The target is a mycobacterial anti-anti-sigma regulatory factor.

Target sequence: MAPALTLNTDRGADGTPRVVVAGEIDLSNTAELTRALIDARAGSRAPMTVDLSAVKYIDSAGINVLFDHAEEIDRLHVIVHPLLFRVLTISGLSKIAIVESADPPLDGHGPGS

Starting minibinder sequence: QRKSFLEFYSKEEIEEYKKLFVQNAGTEEDFEELIEEIERKFPTFKEQREFFLRIMVPLLYQQ

Every structure and binding outcome described here comes from computational prediction, not from measurement.

Q: Is the binder's Val57Trp variant predicted to bind more tightly than the baseline, meaning the best design so far?

A: No; predicted binding is weaker, and the starting design stays. Val57, in the binder's third helix, rests against target Asp59, Ser60 and Ile63. Tryptophan keeps these contacts, reaches target Val87 and Ser91, and hydrogen-bonds to the backbone of Ile58. Touching more of the target need not help: the large ring may fit poorly where valine sits comfortably.

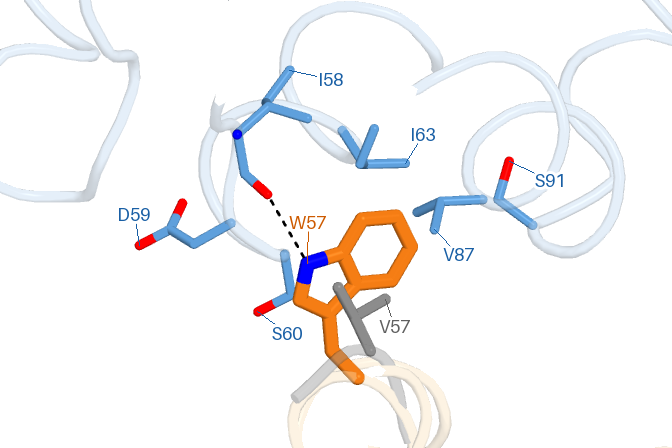
Val57Trp beside target Ile58, Asp59, Ser60 and Ile63, with the old side chain gray, the new one orange and target residues blue. These views use one predicted model apiece and draw its polar contacts as dashes; only those that persist from model to model count as bonds in the text.

Q: What is the binding outcome of Phe8Val/Tyr17Leu/Arg49Gln/Gln63Glu?

A: A predicted reduction, so the set is dropped. Binder Phe8, in a loop, lies against target Phe67, Gly92, Lys95 and Ile96, whereas valine only grazes Lys95. Leu17 loses tyrosine's hydrogen bond to the target's Ile90 backbone. Neutral Gln49 trades salt bridges with target Asp68 and Glu71 for a hydrogen bond to the Ser91 backbone. Any of these losses could contribute.

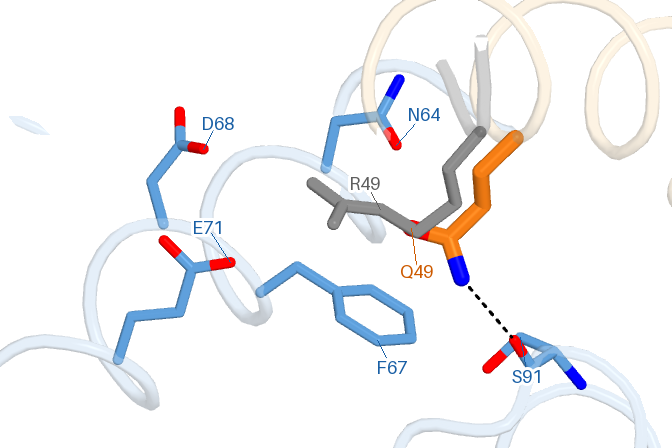
Arg49Gln with target Asn64, Phe67, Asp68, Glu71 and Ser91.

Q: How does Glu13Met/Leu53Ile/Arg54Lys/Leu60Asn bind compared with the baseline?

A: It is predicted to bind more weakly and is set aside. Met13 cannot keep the salt bridge to target Lys95. Binder position 53 shifts from target Phe67 and Ser91 toward Ser60, Ile63 and Asn64. Polar Asn60 hydrogen-bonds to target Arg86 but leaves Ile90, so poorer coverage of nonpolar surface is one plausible cost.

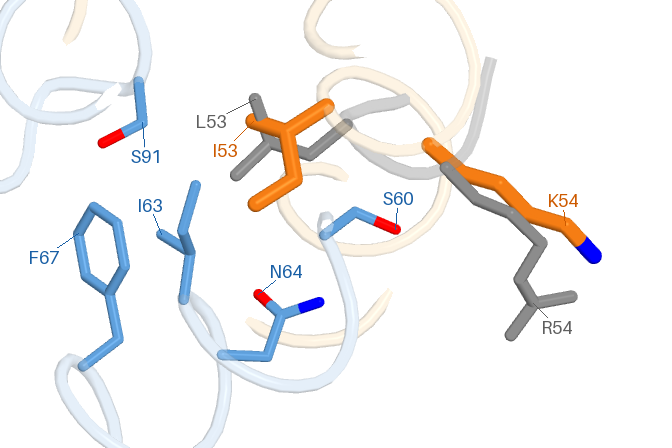
Leu53Ile and Arg54Lys with target Ser60, Ile63, Asn64, Phe67 and Ser91.

Q: Is Glu13Gln harmful or helpful?

A: Neither, by prediction, and glutamate stays. Removing this charge from the binder's first helix breaks the salt bridge with target Lys95 and leaves only glancing contacts, while binder Tyr17 gains a hydrogen bond to the target's Ser91 backbone. The bridge seems either dispensable here or offset by the new bond.

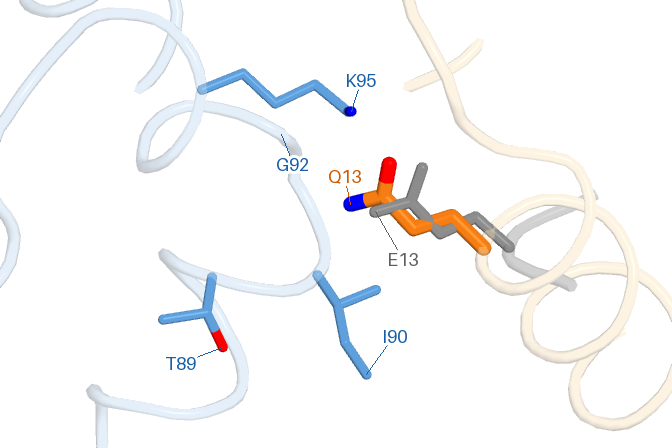
Glu13Gln with target Thr89, Ile90, Gly92 and Lys95.

Q: Is the effect of Leu60Met on predicted affinity positive, negative or null?

A: Null, so leucine remains. From the binder's third helix, both side chains lie against target Val87 and Ile90. This nonpolar patch apparently accepts either of these similarly sized hydrophobic residues.

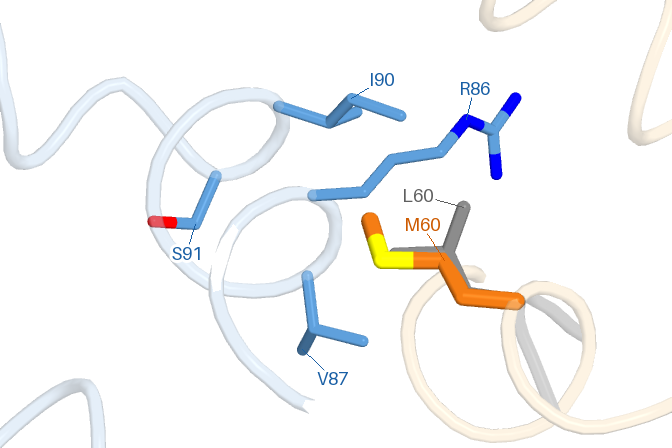
Leu60Met with target Arg86, Val87, Ile90 and Ser91.

Q: Does Tyr17His reduce binding to the target?

A: No, it increases predicted binding, and His17 enters the baseline. Like tyrosine, histidine in this first-helix position leans on target Ile90 and hydrogen-bonds to its backbone. Neighbouring binder Glu16 now settles against Ile90 too. Perhaps the smaller ring lets the helix sit more snugly while preserving the bond.

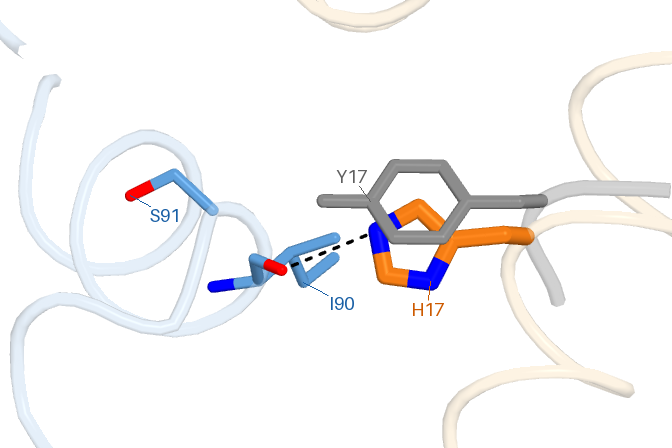
Tyr17His with target Ile90 and Ser91.

Q: Does Gln1Pro/Asn24Tyr/Phe45Leu/Gln62Lys bind more tightly than the baseline?

A: No, computed binding is essentially unchanged, and the baseline stands. Binder positions 1, 24 and 62 make no lasting target contact before or after, and Leu45 gives up only a faint touch on target Glu71. Binder Arg49 loses its hydrogen bond to target Asn64 and its salt bridge to Asp68, with no evident net cost.

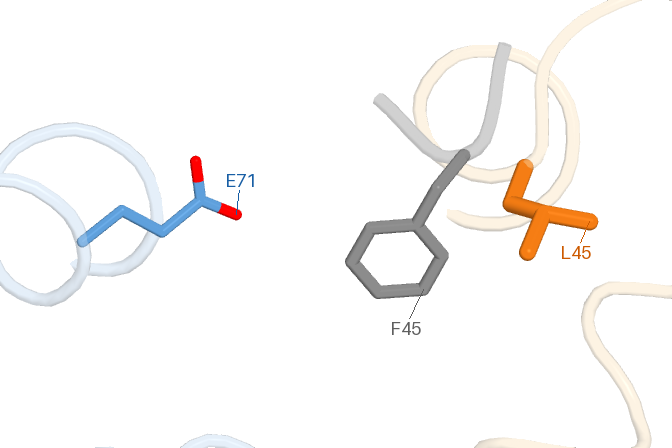
Phe45Leu with target Glu71.

Q: What is the binding outcome of Tyr9Leu/His17Tyr/Glu50Asp/Leu60Phe?

A: No meaningful shift is predicted, and nothing is carried forward. Leu9 loses the hydrogen bond to the target's Ser91 backbone, and binder Tyr61 leaves target Val87. In return, Asp50 hydrogen-bonds to target Asn64, Phe60 extends onto target Arg86, and binder Glu16 forms a salt bridge with that arginine. Gains and losses may cancel.

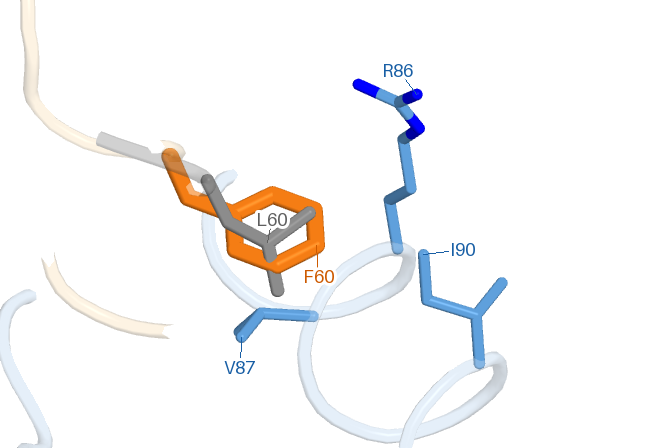
Leu60Phe with target Arg86, Val87 and Ile90.

Q: How does Phe8Leu/Tyr9Phe/Thr44Ser/Arg54Glu compare with the baseline?

A: It is predicted to bind more tightly, and all four substitutions are kept. Leu8 retains packing only with target Lys95, while Phe9 gives up tyrosine's hydrogen bond and lies against target Ser91 and Gly92. Ser44 stays off the interface, and Glu54 merely brushes target Ser60.

Elsewhere, binder Phe5 now meets target Phe67, and binder Leu53 reaches target Ile63. Binder Glu50 leaves target Asn64 and is no longer near the like-charged Asp68. Better nonpolar packing and less repulsion are plausible reasons, but no single substitution can take the credit.

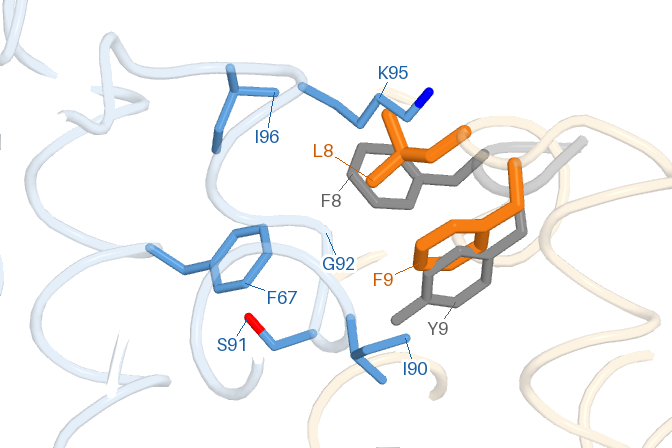
Phe8Leu and Tyr9Phe with target Phe67, Ser91, Gly92, Lys95 and Ile96.

Q: Is Lys3Leu/Glu13Asp/Lys19Glu harmful or helpful?

A: Neither, the prediction suggests, so the baseline is unchanged. Asp13 is shorter than glutamate but keeps the charge and the salt bridge with target Lys95. Binder positions 3 and 19 remain out of steady contact.

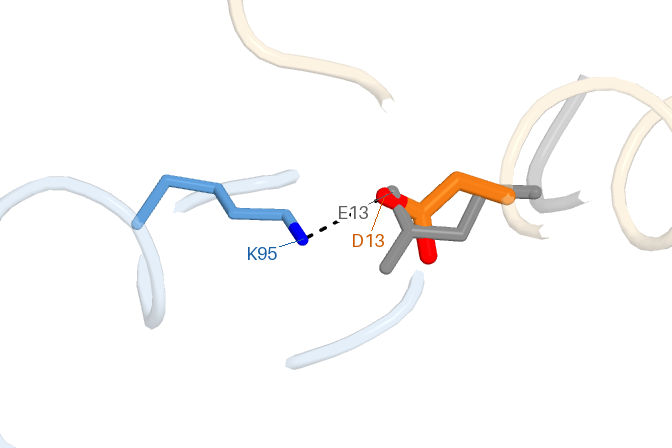
Glu13Asp with target Lys95.

Q: Is the effect of Ile14Leu/His17Phe/Glu54Ser/Tyr61Lys on affinity positive, negative or null?

A: Strongly negative in the prediction, and the set is discarded. The variant cannot be placed reliably on the target, so only the old contacts offer clues. Binder Tyr61 nestles among target Tyr57, Leu84 and Val87 and hydrogen-bonds to the Ile58 backbone, a role for which charged, flexible lysine seems ill suited. Phe17 also lacks the ring donor that histidine offers the target's Ile90 backbone.

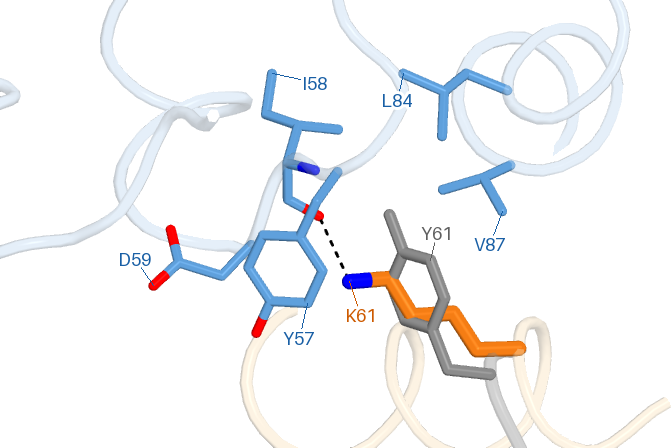
Tyr61Lys with target Tyr57, Ile58, Leu84 and Val87.

Q: Does Phe9Asp reduce binding?

A: Yes, predicted binding falls sharply, and phenylalanine stays. Its ring covers target Ser91 and Gly92, whereas aspartate only skims Lys95. The disturbance spreads: binder Phe5 leaves target Phe67, and binder His17 and Arg49 lose their hydrogen bonds to target Ile90 and Asn64, respectively. New contacts from binder Leu8 and Glu50 do not compensate. Because this substitution comes alone, it suggests that the ring helps seat the surrounding interface.

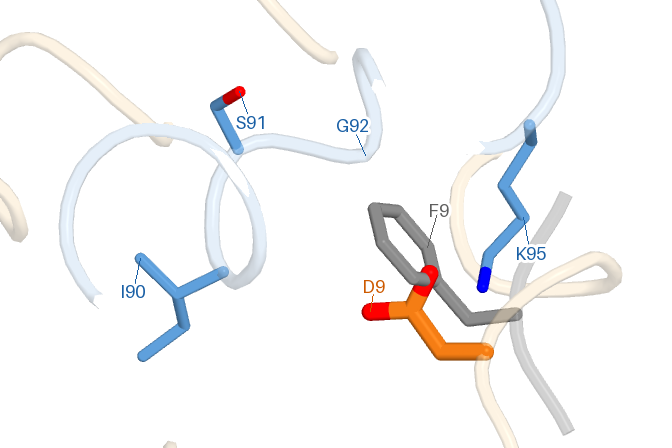
Phe9Asp with target Ile90, Ser91, Gly92 and Lys95.

Q: Does the Phe45Ile variant bind more tightly than the baseline?

A: No, modelled binding is about the same, and the substitution is not adopted. This third-helix position loses a marginal contact with target Glu71, while binder Leu8 picks up target Gly92. The ring at this edge of the interface appears to contribute little.

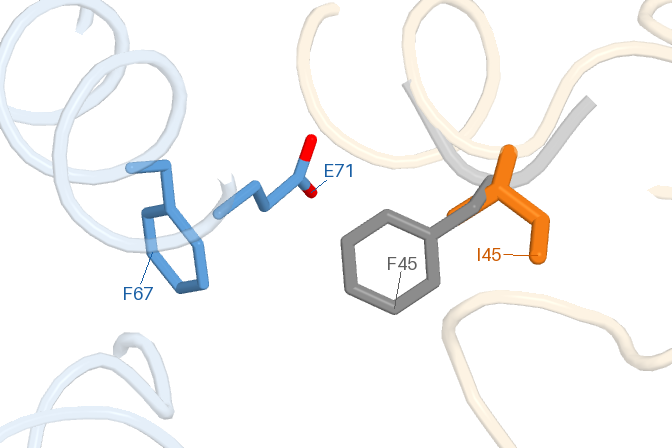
Phe45Ile with target Phe67 and Glu71.

Q: What is the binding outcome of Phe9Met/Glu13Met/Leu20Ile/Arg49Lys?

A: A large predicted reduction, so the baseline holds. Lys49 preserves arginine's contacts with target Asn64, Phe67 and Asp68, and Ile20 remains peripheral. However, Met9 hardly reaches the target, Met13 forfeits the salt bridge to target Lys95, and binder Leu53 slips off target Ile63. Given the Phe9Asp trial, the missing ring is a reasonable suspect, although it is not isolated here.

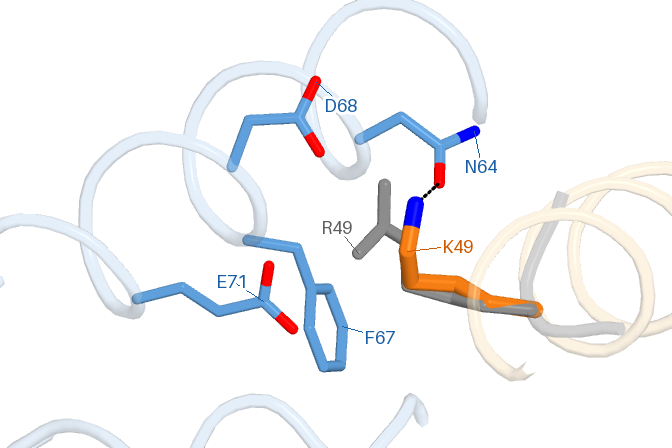
Arg49Lys with target Asn64, Phe67, Asp68 and Glu71.

Q: How does Phe5Trp/Arg49Pro/Leu53Ala/Leu60Asn bind relative to the baseline?

A: It is predicted to bind far more weakly and is rejected. No trustworthy bound arrangement emerges. In the baseline, binder Phe5, Arg49 and Leu53 gather around target Phe67, and binder Leu60 covers target Arg86, Val87 and Ile90. Proline removes a positive charge and may distort the third helix, while alanine and asparagine offer less nonpolar surface. Their separate effects are unknown.

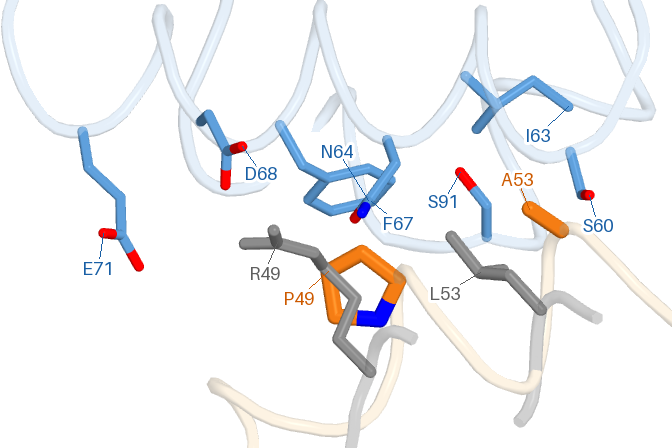
Leu53Ala and Arg49Pro with target Ile63, Asn64, Phe67, Asp68 and Ser91.

Q: Is Glu13Asp/Gln48Glu/Ile55Leu harmful or helpful?

A: Harmful, by prediction, so it is not kept. Asp13 still pairs with target Lys95, and binder positions 48 and 55 have no persistent target contact in either form. The contacts do not explain this result.

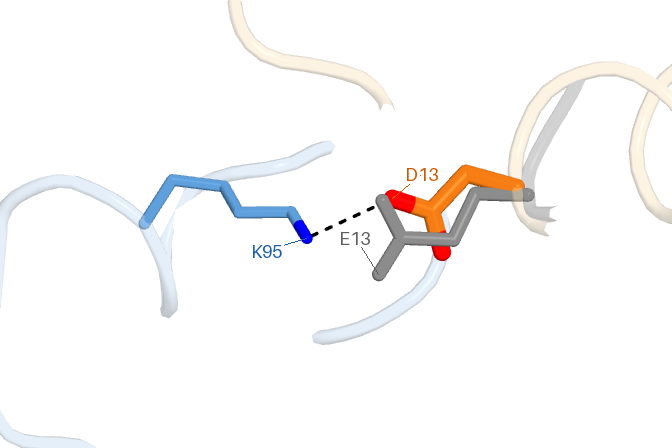
Glu13Asp with target Lys95.

Q: Is the effect of Glu13Asp/Ile38Met/Phe45Ile on affinity positive, negative or null?

A: Positive, as computed, and this variant becomes the baseline. Asp13 maintains the bridge to target Lys95, while neither Met38, in the second helix, nor Ile45 steadily touches the target. Binder Leu8 gains contact with target Gly92, but that also happens with Phe45Ile alone, without benefit. The contacts leave the gain unexplained, and Ile38Met is not tested separately.

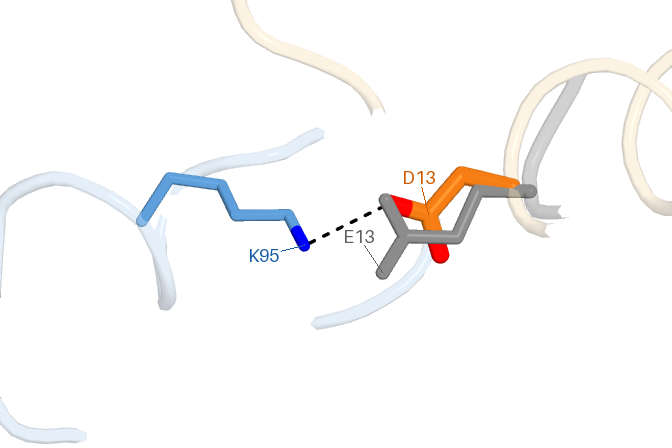
Glu13Asp with target Lys95.

Q: Does Leu8Tyr/Glu16Thr/His17Tyr/Glu50Ala reduce binding?

A: Yes, predicted binding drops greatly, and the baseline stays. Binder Leu8 fits against target Phe67, Gly92 and Lys95, but tyrosine only grazes Lys95. Thr16 loses glutamate's salt bridge to target Arg86 and most of its contact with Ile90. Contacts at binder positions 17 and 50 change little. Binder Phe5 and Leu53 also part from target Phe67 and Ile63, respectively, suggesting a broadly loosened interface.

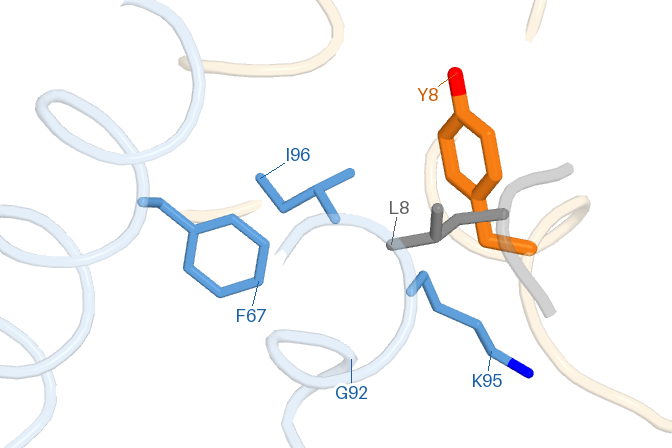
Leu8Tyr with target Phe67, Gly92, Lys95 and Ile96.

The best design overall carries Phe8Leu/Tyr9Phe/Glu13Asp/Tyr17His/Ile38Met/Thr44Ser/Phe45Ile/Arg54Glu. It has a confidently modelled interface and is predicted to bind far better than the starting design.

Final sequence: QRKSFLELFSKEDIEEHKKLFVQNAGTEEDFEELIEEMERKFPSIKEQREFFLEIMVPLLYQQ

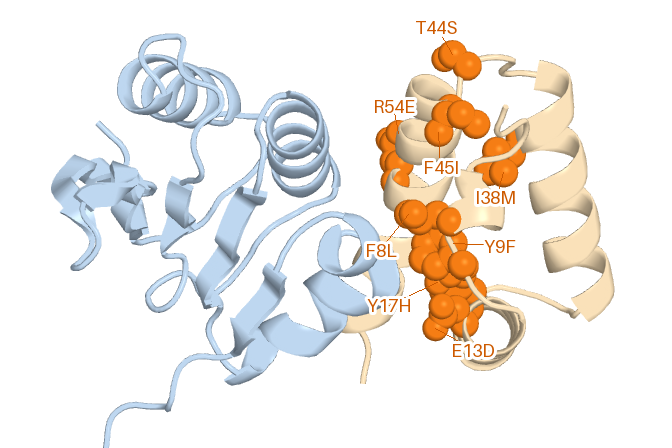
The whole final complex, with the target pale blue, the binder pale orange and side chains that differ from the start as orange spheres.

What, then, does this target want from a binder? The predictions favor nonpolar coverage of target Ile63, Phe67, Val87 and the stretch from Ile90 to Gly92. The binder's opening loop contributes Phe5, Leu8 and Phe9, with the clearest case for an aromatic ring at position 9. Its third helix supplies Leu53, a compact Val57, leucine or methionine at 60, and Tyr61, which combines packing with a hydrogen bond to the target backbone. At binder position 17, histidine is favored over tyrosine, the only gain traced to a single substitution.

Around this core, the favored design pairs opposite charges: binder Lys46 and Arg49 with target Asp68, Arg49 also with target Glu71, binder Glu16 with target Arg86, and binder Asp13 with target Lys95, although the bridge from position 13 appears replaceable. The predictions argue against tryptophan at binder position 57 and aspartate at 9. Less certainly, because these substitutions come in groups, they also discourage lysine at 61, asparagine at 60, alanine at 53, proline at 49, and valine or tyrosine at 8.